# Mutating a nanobody against a LytTR family regulator

The target is a LytTR family transcriptional regulator from Bacteroidota, possibly a single domain of it.

Target sequence: MPQSIVLHTISETHIVRVQDIIYCKGDGPYTFFNLVNGKHLLVSKPLKHYEEILAAPWFLRTHQSYLVNKNYVEKIARSEYLVLKNNEEIPVSSRRKNYILNALAAL

Starting nanobody, numbered sequentially along the chain: DVQLQESGGGLVQAGGSLRLSCAASGSILSLEMVGWWRQAPGKEREFVARIIIGRDIKLADSVKGRFTISIDSAENTLALQMNRLKPEDTAVYYCFALRGRSYWGQGTQVTVSS

Computed backbone of the complex, before any changes:
Amino acid sequence: MPQSIVLHTISETHIVRVQDIIYCKGDGPYTFFNLVNGKHLLVSKPLKHYEEILAAPWFLRTHQSYLVNKNYVEKIARSEYLVLKNNEEIPVSSRRKNYILNALAAL
Amino acid sequence: DVQLQESGGGLVQAGGSLRLSCAASGSILSLEMVGWWRQAPGKEREFVARIIIGRDIKLADSVKGRFTISIDSAENTLALQMNRLKPEDTAVYYCFALRGRSYWGQGTQVTVSS
Repeated sequence: MPQSIVLHTISETHIVRVQDIIYCKGDGPYTFFNLVNGKHLLVSKPLKHYEEILAAPWFLRTHQSYLVNKNYVEKIARSEYLVLKNNEEIPVSSRRKNYILNALAAL
Repeated sequence: DVQLQESGGGLVQAGGSLRLSCAASGSILSLEMVGWWRQAPGKEREFVARIIIGRDIKLADSVKGRFTISIDSAENTLALQMNRLKPEDTAVYYCFALRGRSYWGQGTQVTVSS
């Protein structure tokens, strides 16, 4: 897995350290990157593209629309959503509950 | 840094229409995305509609066929035309913009009476 990735937004090209990615949210052909320090980037590539680049062990596909960096997970609530260190709540799909619980237990 | 100001909210009877506007401090066409989210009392903020600049428009399923999102480039405003309003549309409506960071307006109240 690379230490940095290149993200092309409509206005700029960003070189982003993988450790600075909190989570990604998919929206059809687009992916929103939520980064540290309040940065948010929009790229015209689907979430699956980034799931392949940012594969395990550090990122979990918790939901069809979410790819989450394990290092920013604070807790899992009622096995239905993750609470991140920035207090954001990320859904965990019912099909993925056991996979996510096992991946978090291995930390 | 983008400043956003909503207007056009108010009280309307079910079946009626409202048009929301959002003025931006810089050129809307230079942004990456603009849109509308809403929040009813006691509920999470939810997506309503967005424009990815130069690309496409998406509306939430609950408002498709009733709401239209558009940009008036001459006035530099984002609009939400809301038709056939239902009591379930009652919420504070927030203008949203994205350019490296997320920017939110302060919101405008829409109340749909039955």

All structures and binding outcomes here are computational predictions, and none has been measured.

## 1. G100V

Gly100, in the binder's CDR3, makes a backbone-to-backbone hydrogen bond with target His40. With valine here, predicted affinity is lower than for the starting design, which remains the running best. The mutant cannot be placed reliably on the target. Valine branches right beside the backbone, which may be awkward where two main chains come so close.

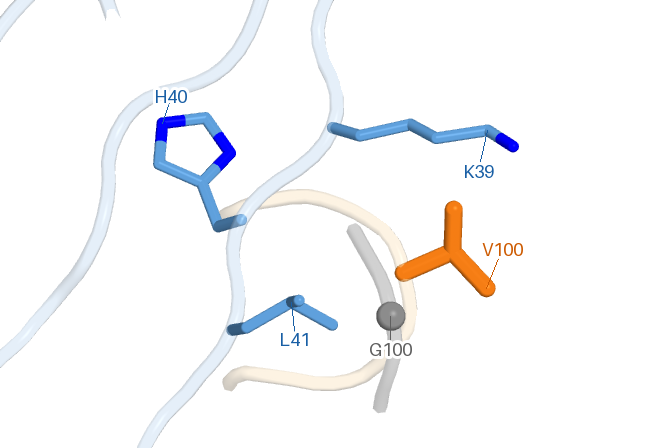
G100V near target Lys39, His40 and Leu41, with the old residue in gray, the new in orange and the target in blue. These views use one predicted model apiece and draw its polar contacts as dashes; a bond that most other predictions lack is treated as absent in the text.

## 2. R55E

In CDR2, Arg55 hydrogen-bonds to target Ser44. Swapping it for glutamate makes predicted affinity far lower, and the modelled binding mode becomes uncertain. Glutamate can also hydrogen-bond to serine, so the trouble may be its shorter reach or its negative charge, placed next to the binder's own Asp56.

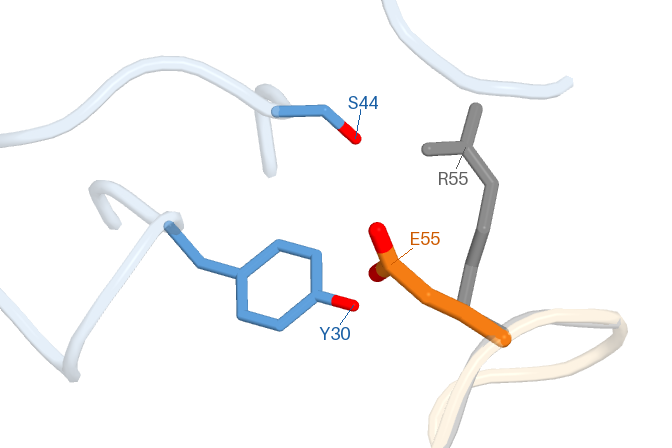
R55E laid onto the earlier design's pose, with target Tyr30 and Ser44.

## 3. I53A

Ile53 of CDR2 only grazes target Ile10. The alanine mutant has higher predicted affinity and becomes the running best. Ala53 makes the same glancing contact, so the contacts do not explain the gain. Perhaps the smaller side chain lets the loop settle more comfortably.

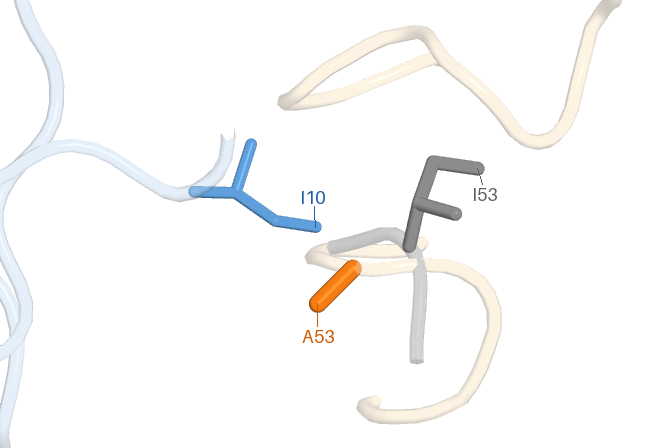
I53A beside target Ile10.

## 4. R50K

Arg50, also in CDR2, forms a salt bridge with target Asp27. Predicted affinity is lower with lysine, so arginine stays. Lys50 keeps the salt bridge, but binder Glu32 loses its hydrogen bond to target Ser11, and binder Ile52 no longer rests on target Leu42. Charge alone seems insufficient: arginine's longer reach and flat guanidinium group may set how the whole binder sits.

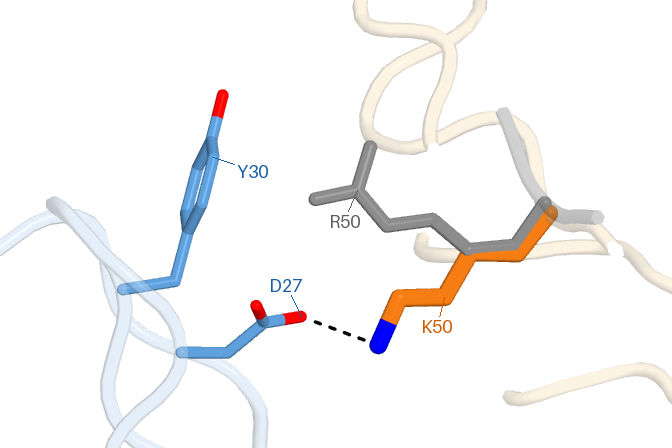
R50K with target Asp27 and Tyr30.

## 5. E32F

The binder's Glu32, in CDR1, hydrogen-bonds to Thr9 and Ser11 in a target loop and lies against Thr9 and Ile10. Phenylalanine gives much lower predicted affinity. No dependable pose emerges, probably because the ring adds bulk while offering nothing to the two hydroxyls.

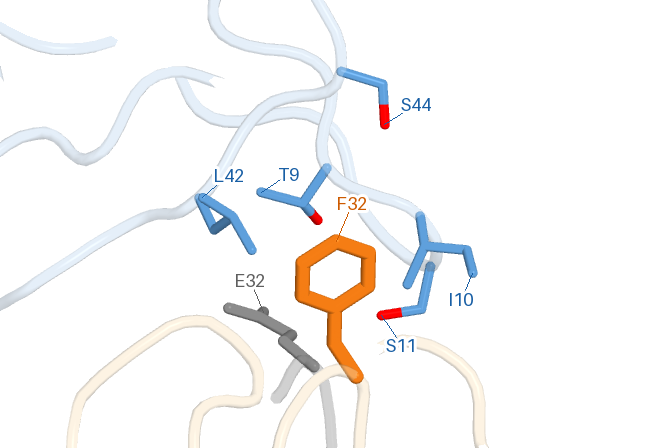
E32F among target Thr9, Ile10, Ser11, Leu42 and Ser44.

## 6. S102G

Ser102 in CDR3 hydrogen-bonds to target His40. Removing its side chain leaves predicted affinity lower than the running best. Gly102 merely brushes target Gly38 and His40. The likely cost is having no side chain to engage the histidine, perhaps along with a floppier loop.

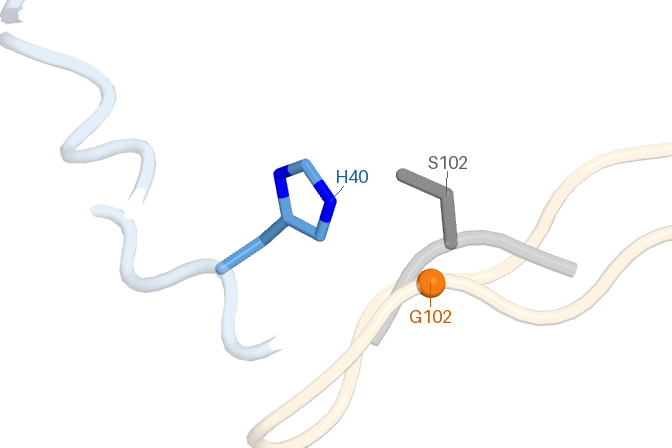
S102G next to target His40.

## 7. A53G

The binder's Ala53 is in marginal contact with target Ile10. Trimming it to glycine leaves predicted affinity essentially unchanged, and alanine is retained. The faint contact persists, which suggests that being small matters more here than the methyl group itself.

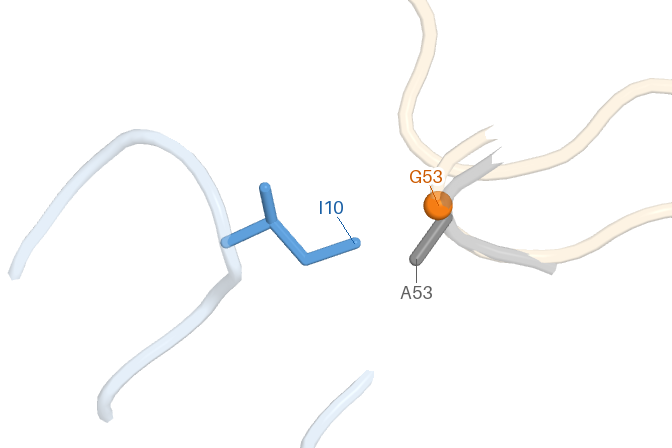
A53G beside target Ile10.

## 8. E32L

Leucine now replaces binder Glu32, with its hydrogen bonds to target Thr9 and Ser11 and its contact with Ile10. Predicted affinity is far lower, and the mutant has no well-defined position on the target. Leucine is close to glutamate in size, so the missing polar group looks more important than bulk.

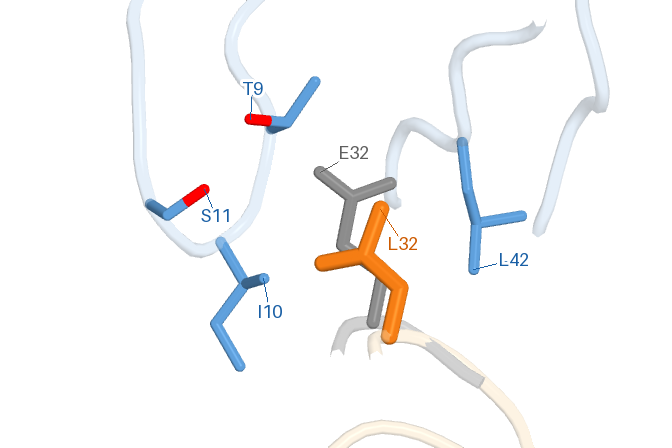
E32L with target Thr9, Ile10, Ser11 and Leu42.

## 9. I52L

Ile52 in CDR2 sits against target Tyr30 and Leu42. Its isomer leucine yields a much lower predicted affinity. The model of the complex is no longer trustworthy. Since size and hydrophobicity hardly change, shape is the probable cause: moving the branch one carbon outward may spoil the fit between those two side chains.

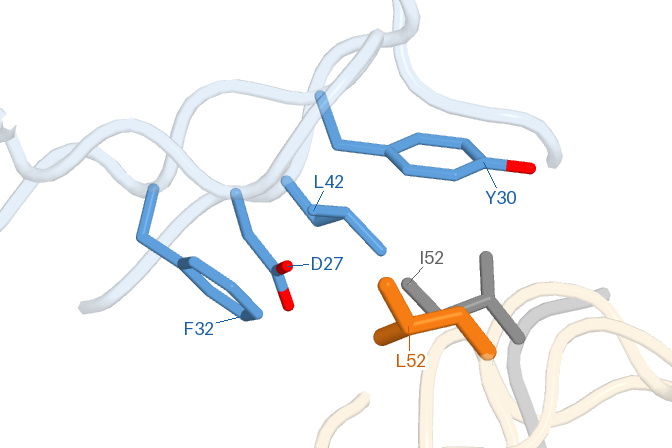
I52L facing target Asp27, Tyr30, Phe32 and Leu42.

## 10. E32T

This mutant puts threonine in place of binder Glu32, the hydrogen-bond partner of target Thr9 and Ser11. Predicted affinity comes out lower, though less severely than with the two hydrophobic residues. Thr32 leans on target Leu42 and makes neither hydrogen bond. A short, neutral side chain apparently cannot stand in for the carboxylate.

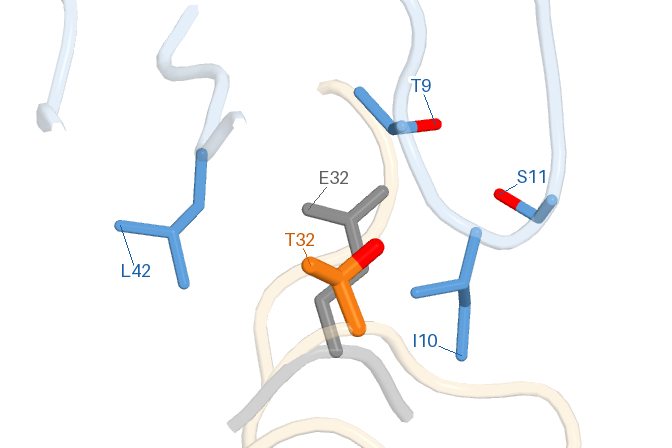
E32T with target Thr9, Ile10, Ser11 and Leu42.

## 11. E32D

Aspartate shortens binder Glu32 by one methylene, at the point where it meets target Thr9, Ile10 and Ser11. Predicted affinity is higher, and the running best now carries I53A+E32D. Asp32 gives up Thr9 but stays against Ile10, and it hydrogen-bonds to both the side chain and the backbone of Ser11. Binder Ala53 also settles onto Ile10. The shorter arm plausibly draws the target loop closer and has less flexibility to lose on binding.

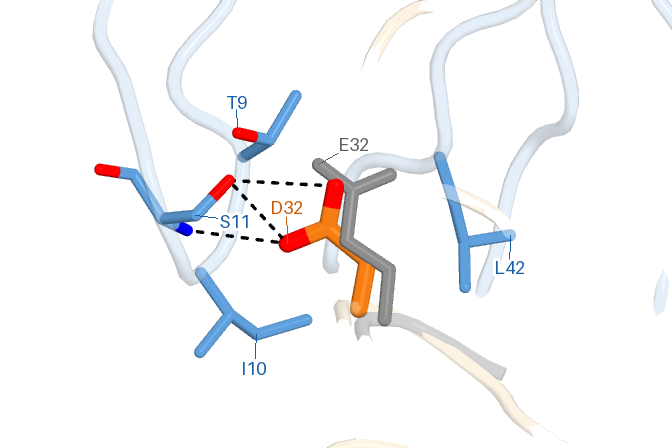
E32D with target Thr9, Ile10, Ser11 and Leu42.

## 12. R101N

Arg101 of CDR3 hydrogen-bonds to the backbone of target Asn37 and lies over Gly38. Asparagine makes predicted affinity lower. Asn101 only skims target Gly38, Lys39 and His40, and is presumably too short to reach the Asn37 backbone. Binder Met33 regains a contact with target Phe32 that the starting design had, but this does not appear to compensate.

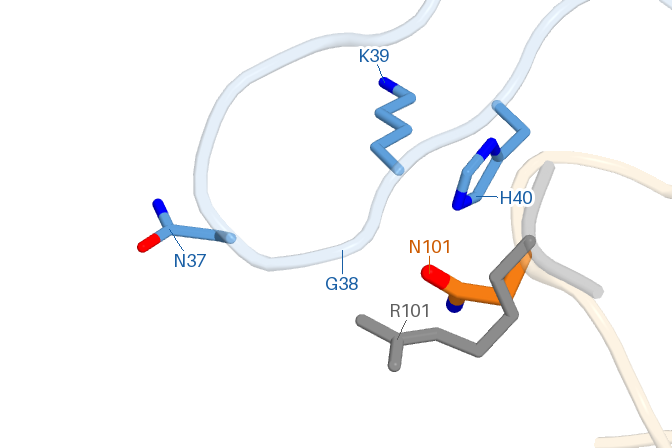
R101N alongside target Asn37, Gly38, Lys39 and His40.

## 13. L98F

Leu98, in CDR3, nestles against target Phe32, His40 and Leu42. With phenylalanine, predicted affinity is far lower and the binder's placement is in doubt. An aromatic ring might seem suited to these neighbors, but the space probably fits leucine and cannot take something larger and more rigid.

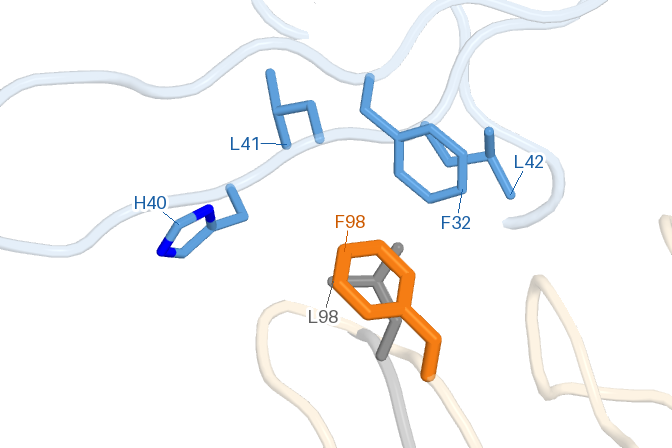
L98F against target Phe32, His40, Leu41 and Leu42.

## 14. D32S

The binder's Asp32 contacts target Ile10 and makes two hydrogen bonds to Ser11. The serine mutant has lower predicted affinity, so aspartate is kept. Like threonine, Ser32 contacts target Leu42 instead, and binder Ala53 loses its packing on Ile10. Binder Arg99 gains a salt bridge to target Glu12, and binder Met33 meets target Phe32, yet these seem not to replace the carboxylate's hold on the loop.

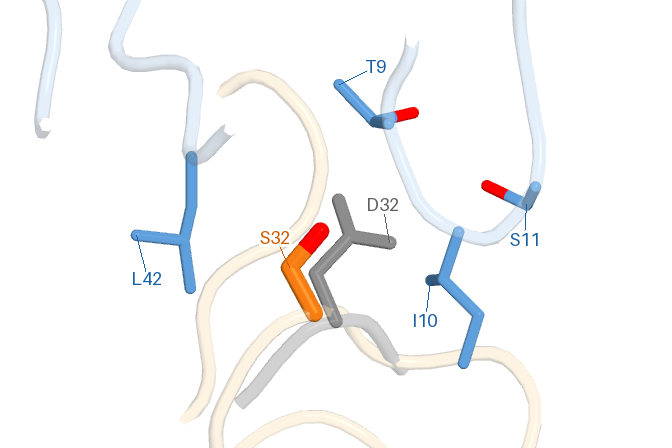
D32S with target Thr9, Ile10, Ser11 and Leu42.

## 15. G100D

Aspartate is tried at binder Gly100, whose backbone pairs with that of target His40. Predicted affinity is about level with the running best, and glycine stays. Asp100 preserves the backbone bond, while binder Asp32 adds one to the backbone of target Ile10 and Met33 contacts target Phe32. A side chain is therefore tolerated here, which suggests that valine's difficulty lies in its branching or its nonpolar character.

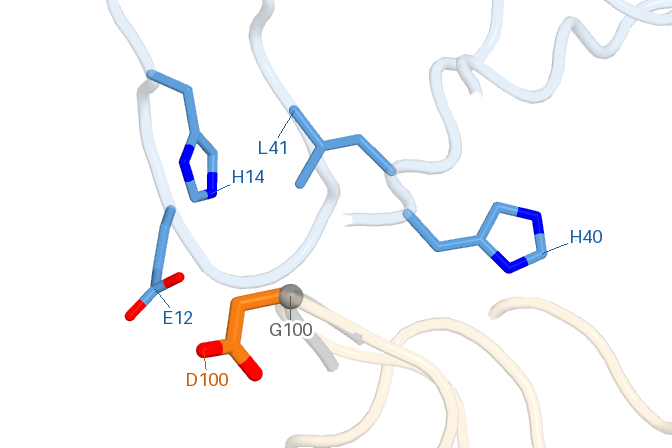
G100D near target Glu12, His14, His40 and Leu41.

## 16. S102K

Lysine replaces binder Ser102, which hydrogen-bonds to target His40. The result is higher predicted affinity, and S102K joins the running best. Lys102 rests against His40 without the hydrogen bond, probably using its long aliphatic stem. Taken with the glycine mutant, this suggests that side-chain contact with the histidine is what counts. Binder Met33 again meets target Phe32, but it does so in mutants that bring no gain too.

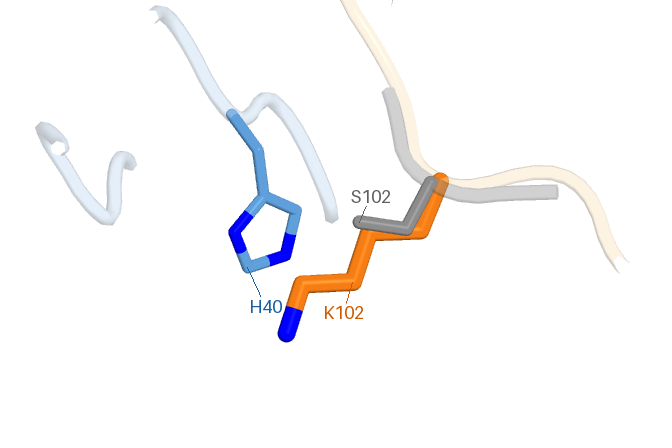
S102K next to target His40.

## 17. D56L

Asp56 in CDR2 both hydrogen-bonds to target Tyr30 and lies against it. Leucine sends predicted affinity far lower. Leu56 keeps the packing but cannot form the hydrogen bond, and binder Arg101 slips off target Gly38. The carboxylate's bond to the tyrosine likely helps to fix the binder's orientation.

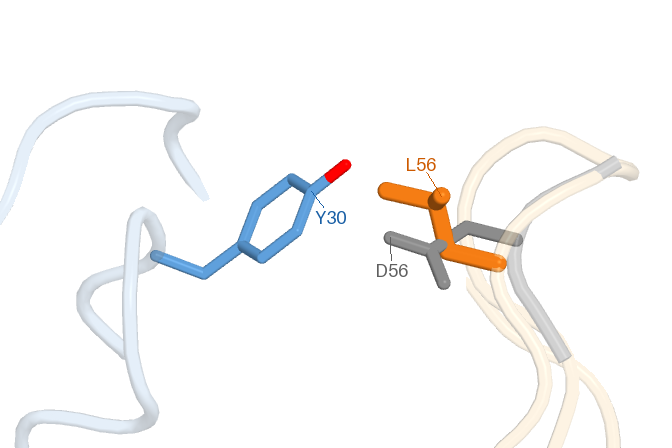
D56L against target Tyr30.

## What this target wants from a binder

The best design overall is E32D+I53A+S102K, with a confidently modelled interface and much higher predicted affinity than the starting nanobody.

Final sequence: DVQLQESGGGLVQAGGSLRLSCAASGSILSLDMVGWWRQAPGKEREFVARIIAGRDIKLADSVKGRFTISIDSAENTLALQMNRLKPEDTAVYYCFALRGRKYWGQGTQVTVSS

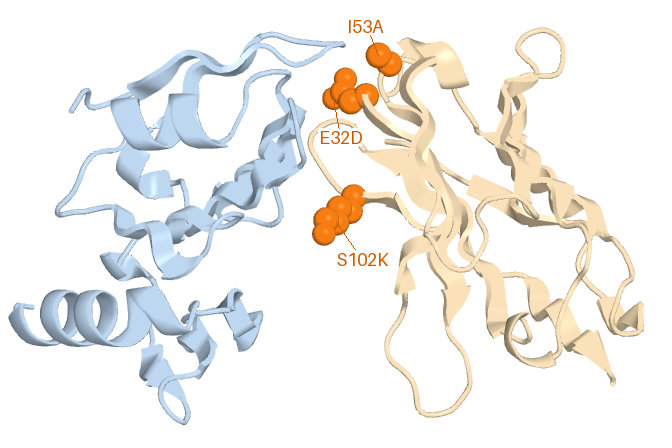
The final complex, with the target in pale blue, the binder in pale orange and the side chains that differ from the start as orange spheres.

The predictions favor a closely fitted hydrophobic center. Binder Ile52 covers target Tyr30 and Leu42, binder Leu98 covers target Phe32 and His40, and binder Met33, never varied, also meets Phe32. Even modest changes of shape or size at 52 and 98 are strongly disfavored.

Around this center, they favor specific polar partners. Binder position 32 needs a carboxylate, preferably aspartate, for target Ser11, and binder Asp56 supplies another for target Tyr30. Binder Arg50 and the untested Lys58 pair with target Asp27, with arginine preferred at 50. Position 53 does best when small, beside target Ile10.

In CDR3, the models favor glycine or aspartate at 100 to keep the backbone bond to target His40, arginine at 101 to reach the backbone of target Asn37, and lysine at 102 to lie against His40.

The changes to avoid, by these predictions, are hydrophobic residues at binder positions 32 and 56, small neutral ones at 32, valine at 100, shorter side chains at 101 and 102, and glutamate at 55, even though Arg55 makes no notable contact in the final model.